Q: How does a binder grip a surface where greasy side chains lie among many acidic ones? That is the problem at this site on a polysaccharide deacetylase family protein from Bacillota.

Target: MEKEAPAGNPAGTAAVRPVFSDAEDGEEEERKKIALSFDDGPHPAYTEQLLDGLKKRGVKASFFVTGEHAALHPDIIRRMSSEGHLIGNHTYTHIQLNGSNREQFKEELLHTNEVIAEITGEEVLYVRPPYGSWDKTLEAELNMFPVLWTVDPLDWCSSSVSDIVRRVVREAEENDIILMHDYYDTGVTAALEIVDELLAEGYTFVTVEEILFD

Starting minibinder, 69 residues: MRLTPEEALALLNDPATYEALLAAARELNPEPSRREFRRLVVRKFAQFNDILDSEQLIEAIRQSMRRFR

Computed backbone of the complex, before any changes:
């Protein structure tokens, strides 16, 4: 796989995948999928409270961490990985890409990837750029996929857990990616209530990888 | 030698590529999970970001995942 182009050998036969043989895996793949994602962590207290709640519920989420917070809390990053959550890159210091800082932005992404990979032993493949500001040419330079969101309840600026929960539950649809922030107590409390409500509606919580590629 | 976009896409969708990816996954874990296989496919196919755009890569990855149980 690391070599240059192999000899072309196009398949002459369309593959037909068996549909019914593995009920447990097939049933999970046919459920309503939704992804819960968190920006700006880890927070030394709130992120662990969140991880506890997710573990009790048997659900997975995706965490787009800043490099500076990850460097301060390698034990939390290690826990995210060992409990099956996706870890993505949210730059080192939460900078926003603009017309004058492209090289700084790229260096923050590389630095954050190194911090996370040193802790987990795995490459980081996903970035959520702060404020959604992205340059498509960076995808080829970094071999990374940008991941945005489809539902934003504005948890970071709301004082009402019940309003956050209601907004998400009302708007949620299959294959949505919900943006939350685990750097706030209200965000963590709301997130766990959202999980309870959406599980009751038959959703399966998956990582953003599964939304993108499954 | 560098591939054209058409050659790269043909390579990524080739059943022989799928079998090589599956063999590579089995070297790491003889019974790889769907999550383990997906991460390997994503990692390998991301190397083509300088040839293929994101939509082409995502769809090629999805096709490999459809072949995996």
């Amino acid at each position: 796989m690391e070599k240059e182009a192999p000899a072309g050998n196009p398949a002459g036969t369309a593959a037909v995948r068996p549909v019914f043989s593995d009920a447990e895996d097939g049933e999970e793949e046919e459920r309503k999928k939704i992804a819960l994602s968190f920006d700006d962590g880890p927070h030394p207290a709130y992120t662990e409270q969140l991880l506890d709640g997710l573990k009790k519920r048997g659900v997975k989420a995706s965490f787009f961490v800043t490099g500076e917070h990850a460097a301060l809390h390698p034990d939390i990053i290690r826990r995210m990985s060992s409990e099956g959550h996706l870890i993505g890159n949210h730059t080192y210091t939460h900078i926003q890409l603009n017309g004058s800082n492209r090289e700084q932005f790229k260096e923050e992404l590389l630095h954050t990837n190194e911090v996370i990979a040193e802790i987990t032993g795995e490459e980081v493949l996903y970035v959520r750029p702060p404020y959604g500001s992205w340059d498509k040419t960076l995808e080829a330079e970094l071999n990374m996929f940008p991941v945005l969101w489809t539902v934003d309840p504005l948890d970071w600026c709301s004082s009402s857990v019940s309003d956050i929960v209601r907004r998400v539950v009302r708007e949620a649809e299959e294959n949505d990616i919900i943006l939350m922030h685990d750097y706030y107590d209200t965000g963590v409390t709301a997130a766990l209530e959202i999980v309870d409500e959406l599980l009751a509606e038959g959703y399966t919580f998956v990582t953003v990888e599964e939304i993108l590629f499954d | 030698m560098r591939l054209t976009p058409e050659e790269a896409l043909a390579l990524l969708n080739d059943p022989a590529t799928y079998e090589a990816l599956l063999a590579a996954a089995r070297e790491l874990n003889p019974e790889p999970s769907r999550r383990e296989f997906r991460r390997l496919v994503v990692r390998k196919f991301a190397q083509f970001n300088d040839i293929l755009d994101s939509e082409q890569l995502i769809e090629a990855i999805r096709q490999s995942m459809r072949r995996f149980r």

A: In general, covering nonpolar groups pays, while taking water away from a charge is costly unless it finds a partner. All structures and binding effects discussed here are computed, and none is measured.

Q: What does the binder substitution L3→F do?

A: It is predicted to be harmless. Neither side chain at this loop position keeps contact with the target, although the pose shifts and binder R34 gains a salt bridge to target E28. The parent sequence, meaning the best design so far, stays unchanged.

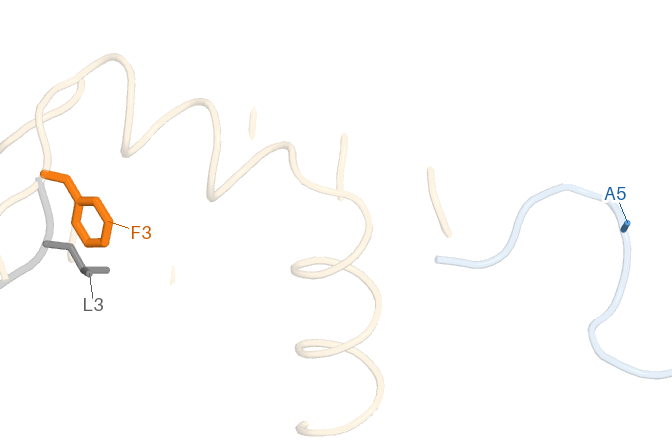
L3→F with target A5, showing the old side chain in gray, the new one in orange and the target in blue. Only one of the repeated predictions is pictured each time, with dashes for its possible hydrogen bonds; the text goes by what most predictions agree on, which may be fewer bonds.

Q: And R35→N, in helix 3?

A: The predicted effect is neutral, so it is not kept. The arginine has no lasting partner in this parent, and asparagine only grazes target E210.

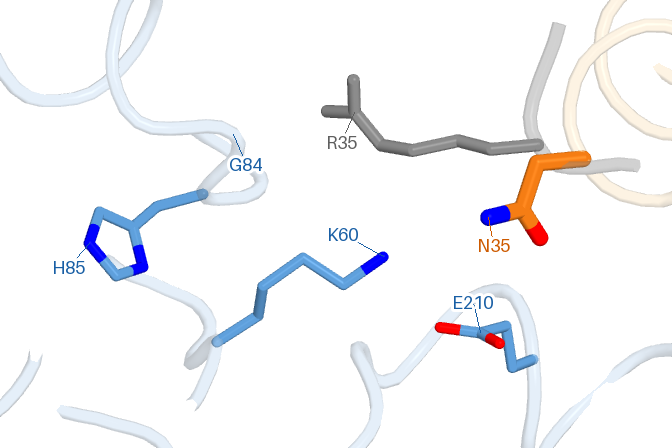
R35→N with target K60, G84, H85 and E210.

Q: What about L21→I together with R34→H?

A: This variant is predicted to bind about as well as the parent sequence, which stays. Position 21, in helix 2, makes no steady contact either way. In helix 3, histidine gives up the salt bridge to target D214 and the pose shifts, suggesting that this bridge is dispensable.

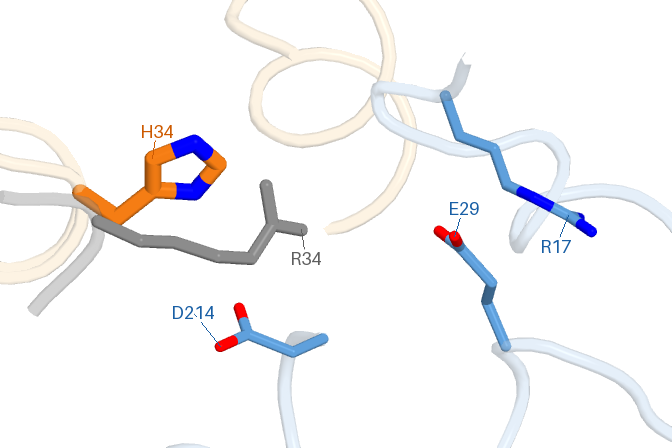
R34→H with target R17, E29 and D214.

Q: How does R43→K with D53→S fare?

A: It is predicted to bind more tightly and becomes the parent sequence. In helix 3, R43 only brushes target E123 and L125, whereas lysine, in a shifted pose, forms a salt bridge with E123 and rests against L125. Loop position 53 skims target K136 before and after. Lysine's charged tip and nonpolar stem plausibly suit this mixed surface, but neither substitution is tried alone, so neither can take the credit.

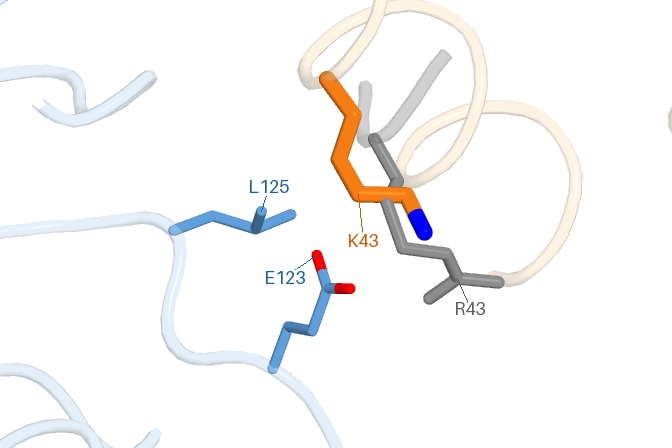
R43→K with target E123 and L125.

Q: What happens with I61→E, in helix 4?

A: The variant is predicted to bind far more weakly and is dropped. Isoleucine lies against target F145 and F213; glutamate keeps only F213, and the pose moves. A carboxylate beside these rings probably sheds water without gaining a compensating partner.

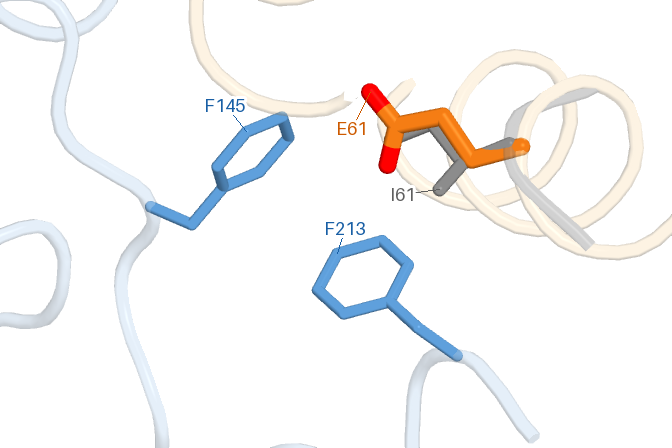
I61→E with target F145 and F213, the old binder overlaid on the new pose.

Q: And its neighbor, R62→I?

A: That is expected to hurt, so arginine stays. Both side chains touch target F213, but only arginine hydrogen-bonds to the backbone of target L212. The pose shifts, and nonpolar contact alone apparently cannot replace that bond.

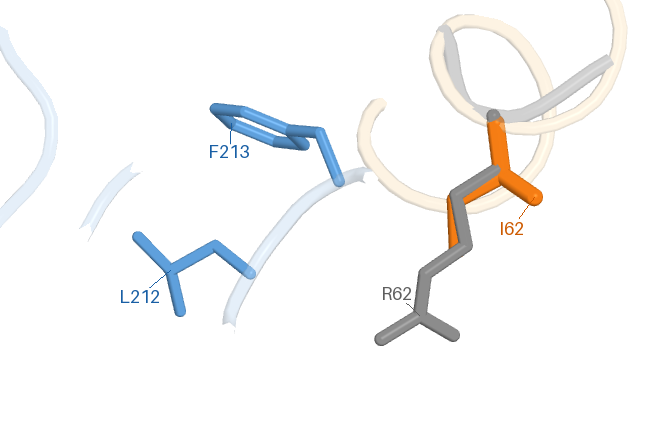
R62→I with target L212 and F213, the old binder overlaid on the new pose.

Q: What does R34→L do?

A: Predicted binding is essentially unchanged, and the parent sequence stands. Leucine hardly reaches target D214, losing the salt bridge, while binder M65 settles against target F213. As with histidine here, the bridge seems optional.

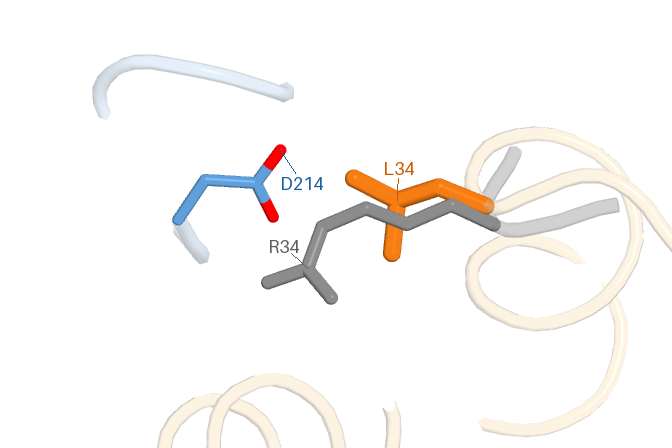
R34→L with target D214.

Q: What about V42→I with R69→K?

A: The pair is predicted to be harmful and is discarded. In helix 3, V42 meets target L125, F145 and F213; isoleucine loses F145, and binder K43 comes off L125. New contacts appear, including a salt bridge from binder R39 to target E209, but evidently do not compensate. Terminal position 69 has no stable contact either way, so a poorer fit at 42 is plausible, though not isolated.

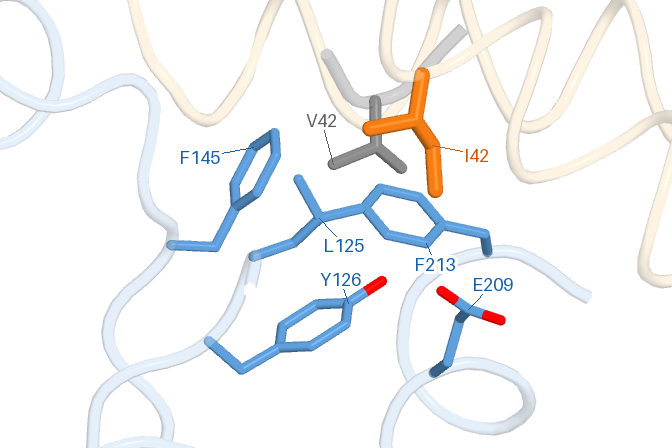
V42→I with target L125, Y126, F145, E209 and F213.

Q: And R39→I, in helix 3?

A: The predicted effect is strongly negative, so R39 remains. Arginine lies along target E122 and L125 and hydrogen-bonds to the backbone of E123. Isoleucine retains only L125, the pose shifts, and binder A46 leaves target N143. Arginine's reach and polar tip probably help position the helix.

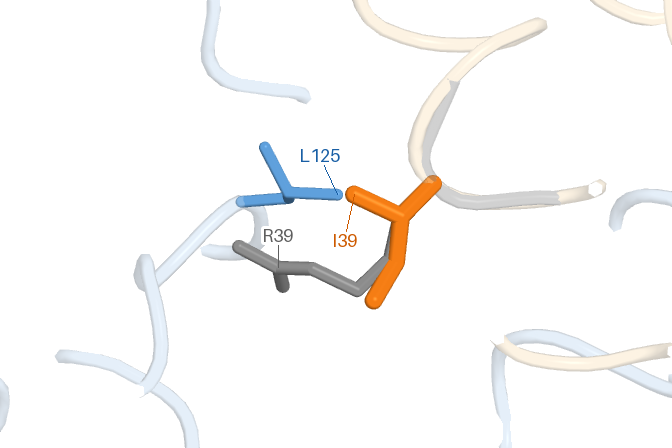
R39→I with target L125, the old binder overlaid on the new pose.

Q: How about A46→E, farther along that helix?

A: This variant is predicted to bind worse and is set aside. Glutamate touches target N143 and F145 as alanine does, but brings its negative charge near target E139. Repulsion is the likely cost.

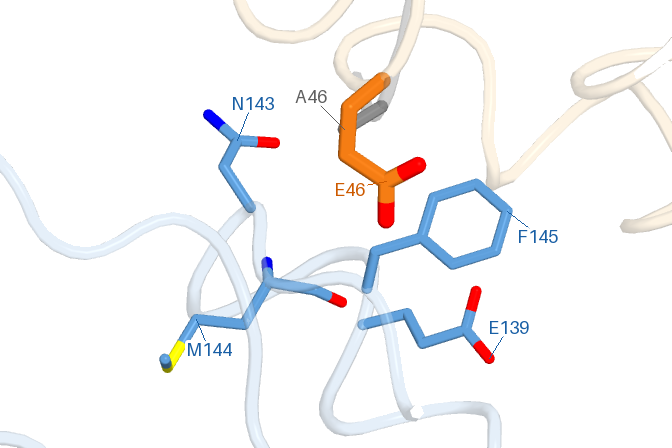
A46→E with target E139, N143, M144 and F145.

Q: What does R35→Y do?

A: It is expected to hurt and is not adopted. In the current parent, R35 forms a salt bridge with target E122; tyrosine offers an uncharged hydrogen bond instead, and the pose changes. The earlier asparagine may have been tolerated because that parent had no such bridge to lose.

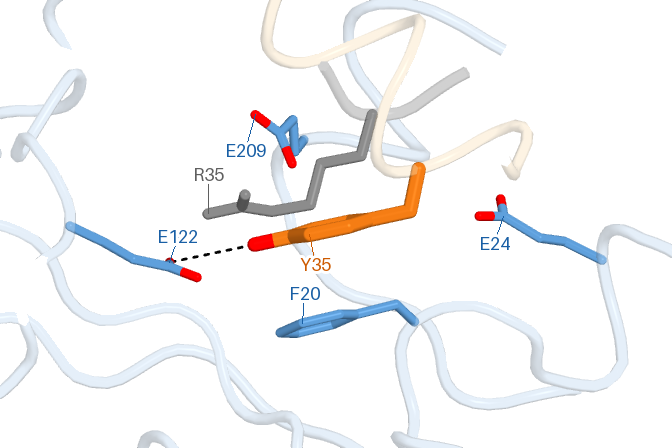
R35→Y with target F20, E24, E122 and E209.

Q: And R38→Q with I58→V?

A: Binding is predicted to be far weaker, so both are left behind. In the parent, R38 in helix 3 pairs with target E209 and D214 and leans on F213, while I58 in helix 4 covers target L212 and F213. The variant has no reliable modelled placement, so its contacts are unknown. Lost charge, reduced nonpolar bulk or both could be responsible.

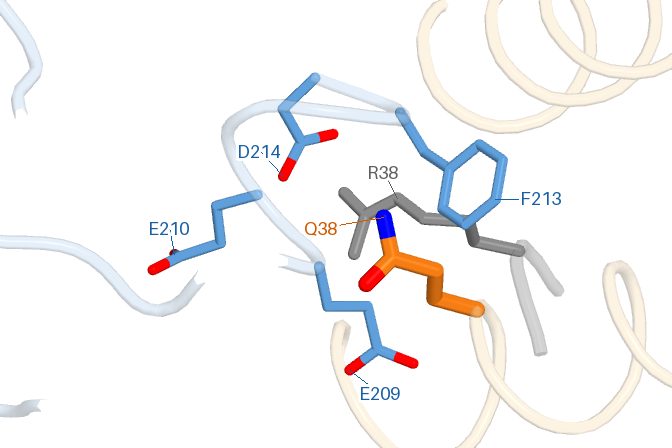
R38→Q with target E209, E210, F213 and D214.

Q: What about R35→K with R39→Q?

A: The predicted effect is negative, and both arginines stay. Lysine loses the salt bridge to target E122, only skimming it and E209. Glutamine keeps target L125 but loses E122 and the backbone bond to E123. This fits a need for arginine's long, charged reach, though the substitutions' effects cannot be separated.

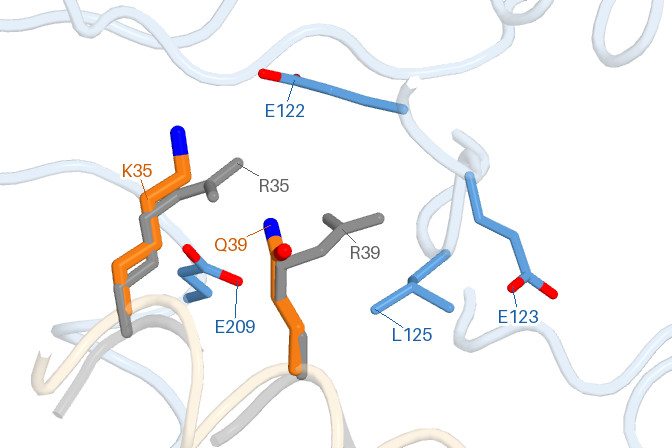
R39→Q and R35→K with target E122, E123, L125 and E209.

Q: How does A46→L fare?

A: It is predicted to be helpful and joins the parent sequence. Leucine keeps target N143 and F145 and also reaches M144. Binder S54 and I58 gain contact with F145, and binder N49 hydrogen-bonds to N143. Leucine seems to fill space that alanine leaves empty, without the charge that glutamate brings.

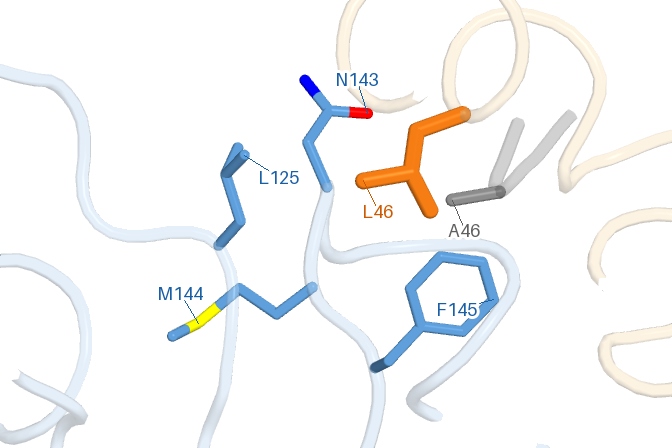
A46→L with target L125, N143, M144 and F145.

Q: And V42→L?

A: It is expected to make no real difference, so valine stays. Leucine adds target Y126 to L125, F145 and F213. The pose shifts, however, and contacts are traded: binder R35 gains a salt bridge to target E209, for example, while binder L46 loses F145. Gains and losses may cancel.

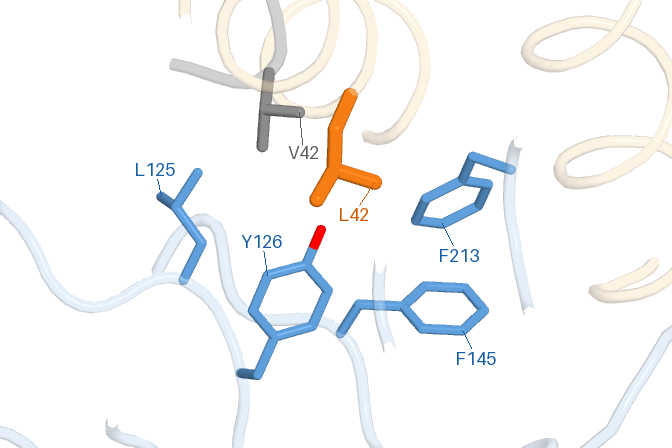
V42→L with target L125, Y126, F145 and F213.

Q: What does N49→A do, in helix 3?

A: The variant is predicted to bind better and becomes the parent sequence. Asparagine hydrogen-bonds to target N143 and the backbones of E139 and L142. Alanine gives these up, sits against target E139 and A140, and bonds through its backbone to target K136, as binder L52 now does too. Binder R35 gains a salt bridge to target E209, while binder V42 and S54 lose target F145, and S54 its bond to E139. The smaller side chain may let the backbone seat better, but these mixed changes do not settle the reason.

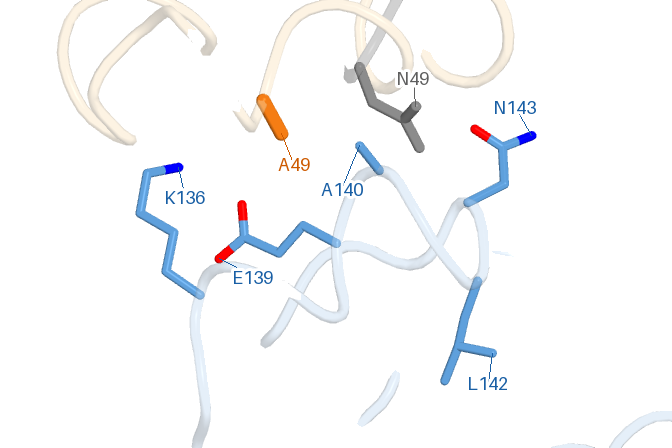
N49→A with target K136, E139, A140, L142 and N143.

Q: Which design is best overall?

A: The one carrying R43→K, D53→S, A46→L and N49→A. It is predicted to bind far more tightly than the start, with a confidently modelled interface.

Final sequence: MRLTPEEALALLNDPATYEALLAAARELNPEPSRREFRRLVVKKFLQFADILSSEQLIEAIRQSMRRFR

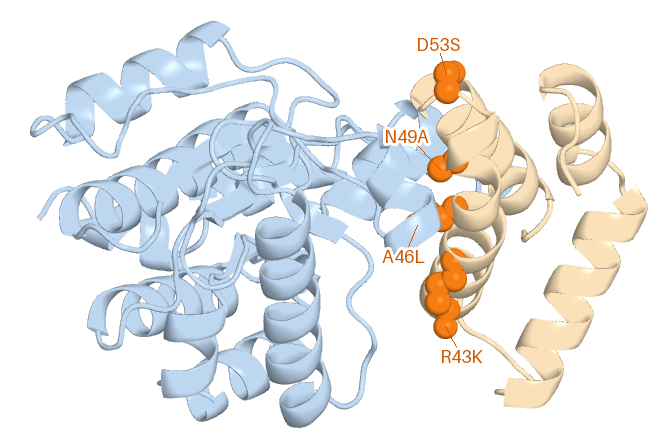
The final complex, with the target pale blue, the binder pale orange and the substituted side chains as orange spheres.

Q: What does this target want from a binder?

A: The predictions favor a nonpolar center bordered by positive charges, presented by helices 3 and 4. Binder V42, L46, I58 and I61 together cover target L125, M144, F145, L212 and F213. Around them, binder R35, R38, R39 and K43 pair with target E122, E123, E209 and D214, while arginines at 39 and 62 hydrogen-bond to the target's backbone. Alanine is favored at binder position 49, and positions 3 and 34 appear tolerant. The preferences at 38, 43 and 58 are less certain, because they rest on paired substitutions.

The predictions argue against acidic side chains at binder positions 46 and 61, and against trading the backbone-binding arginines for isoleucine. Extra nonpolar bulk is expected to help at 46, but shows no predicted benefit at 42.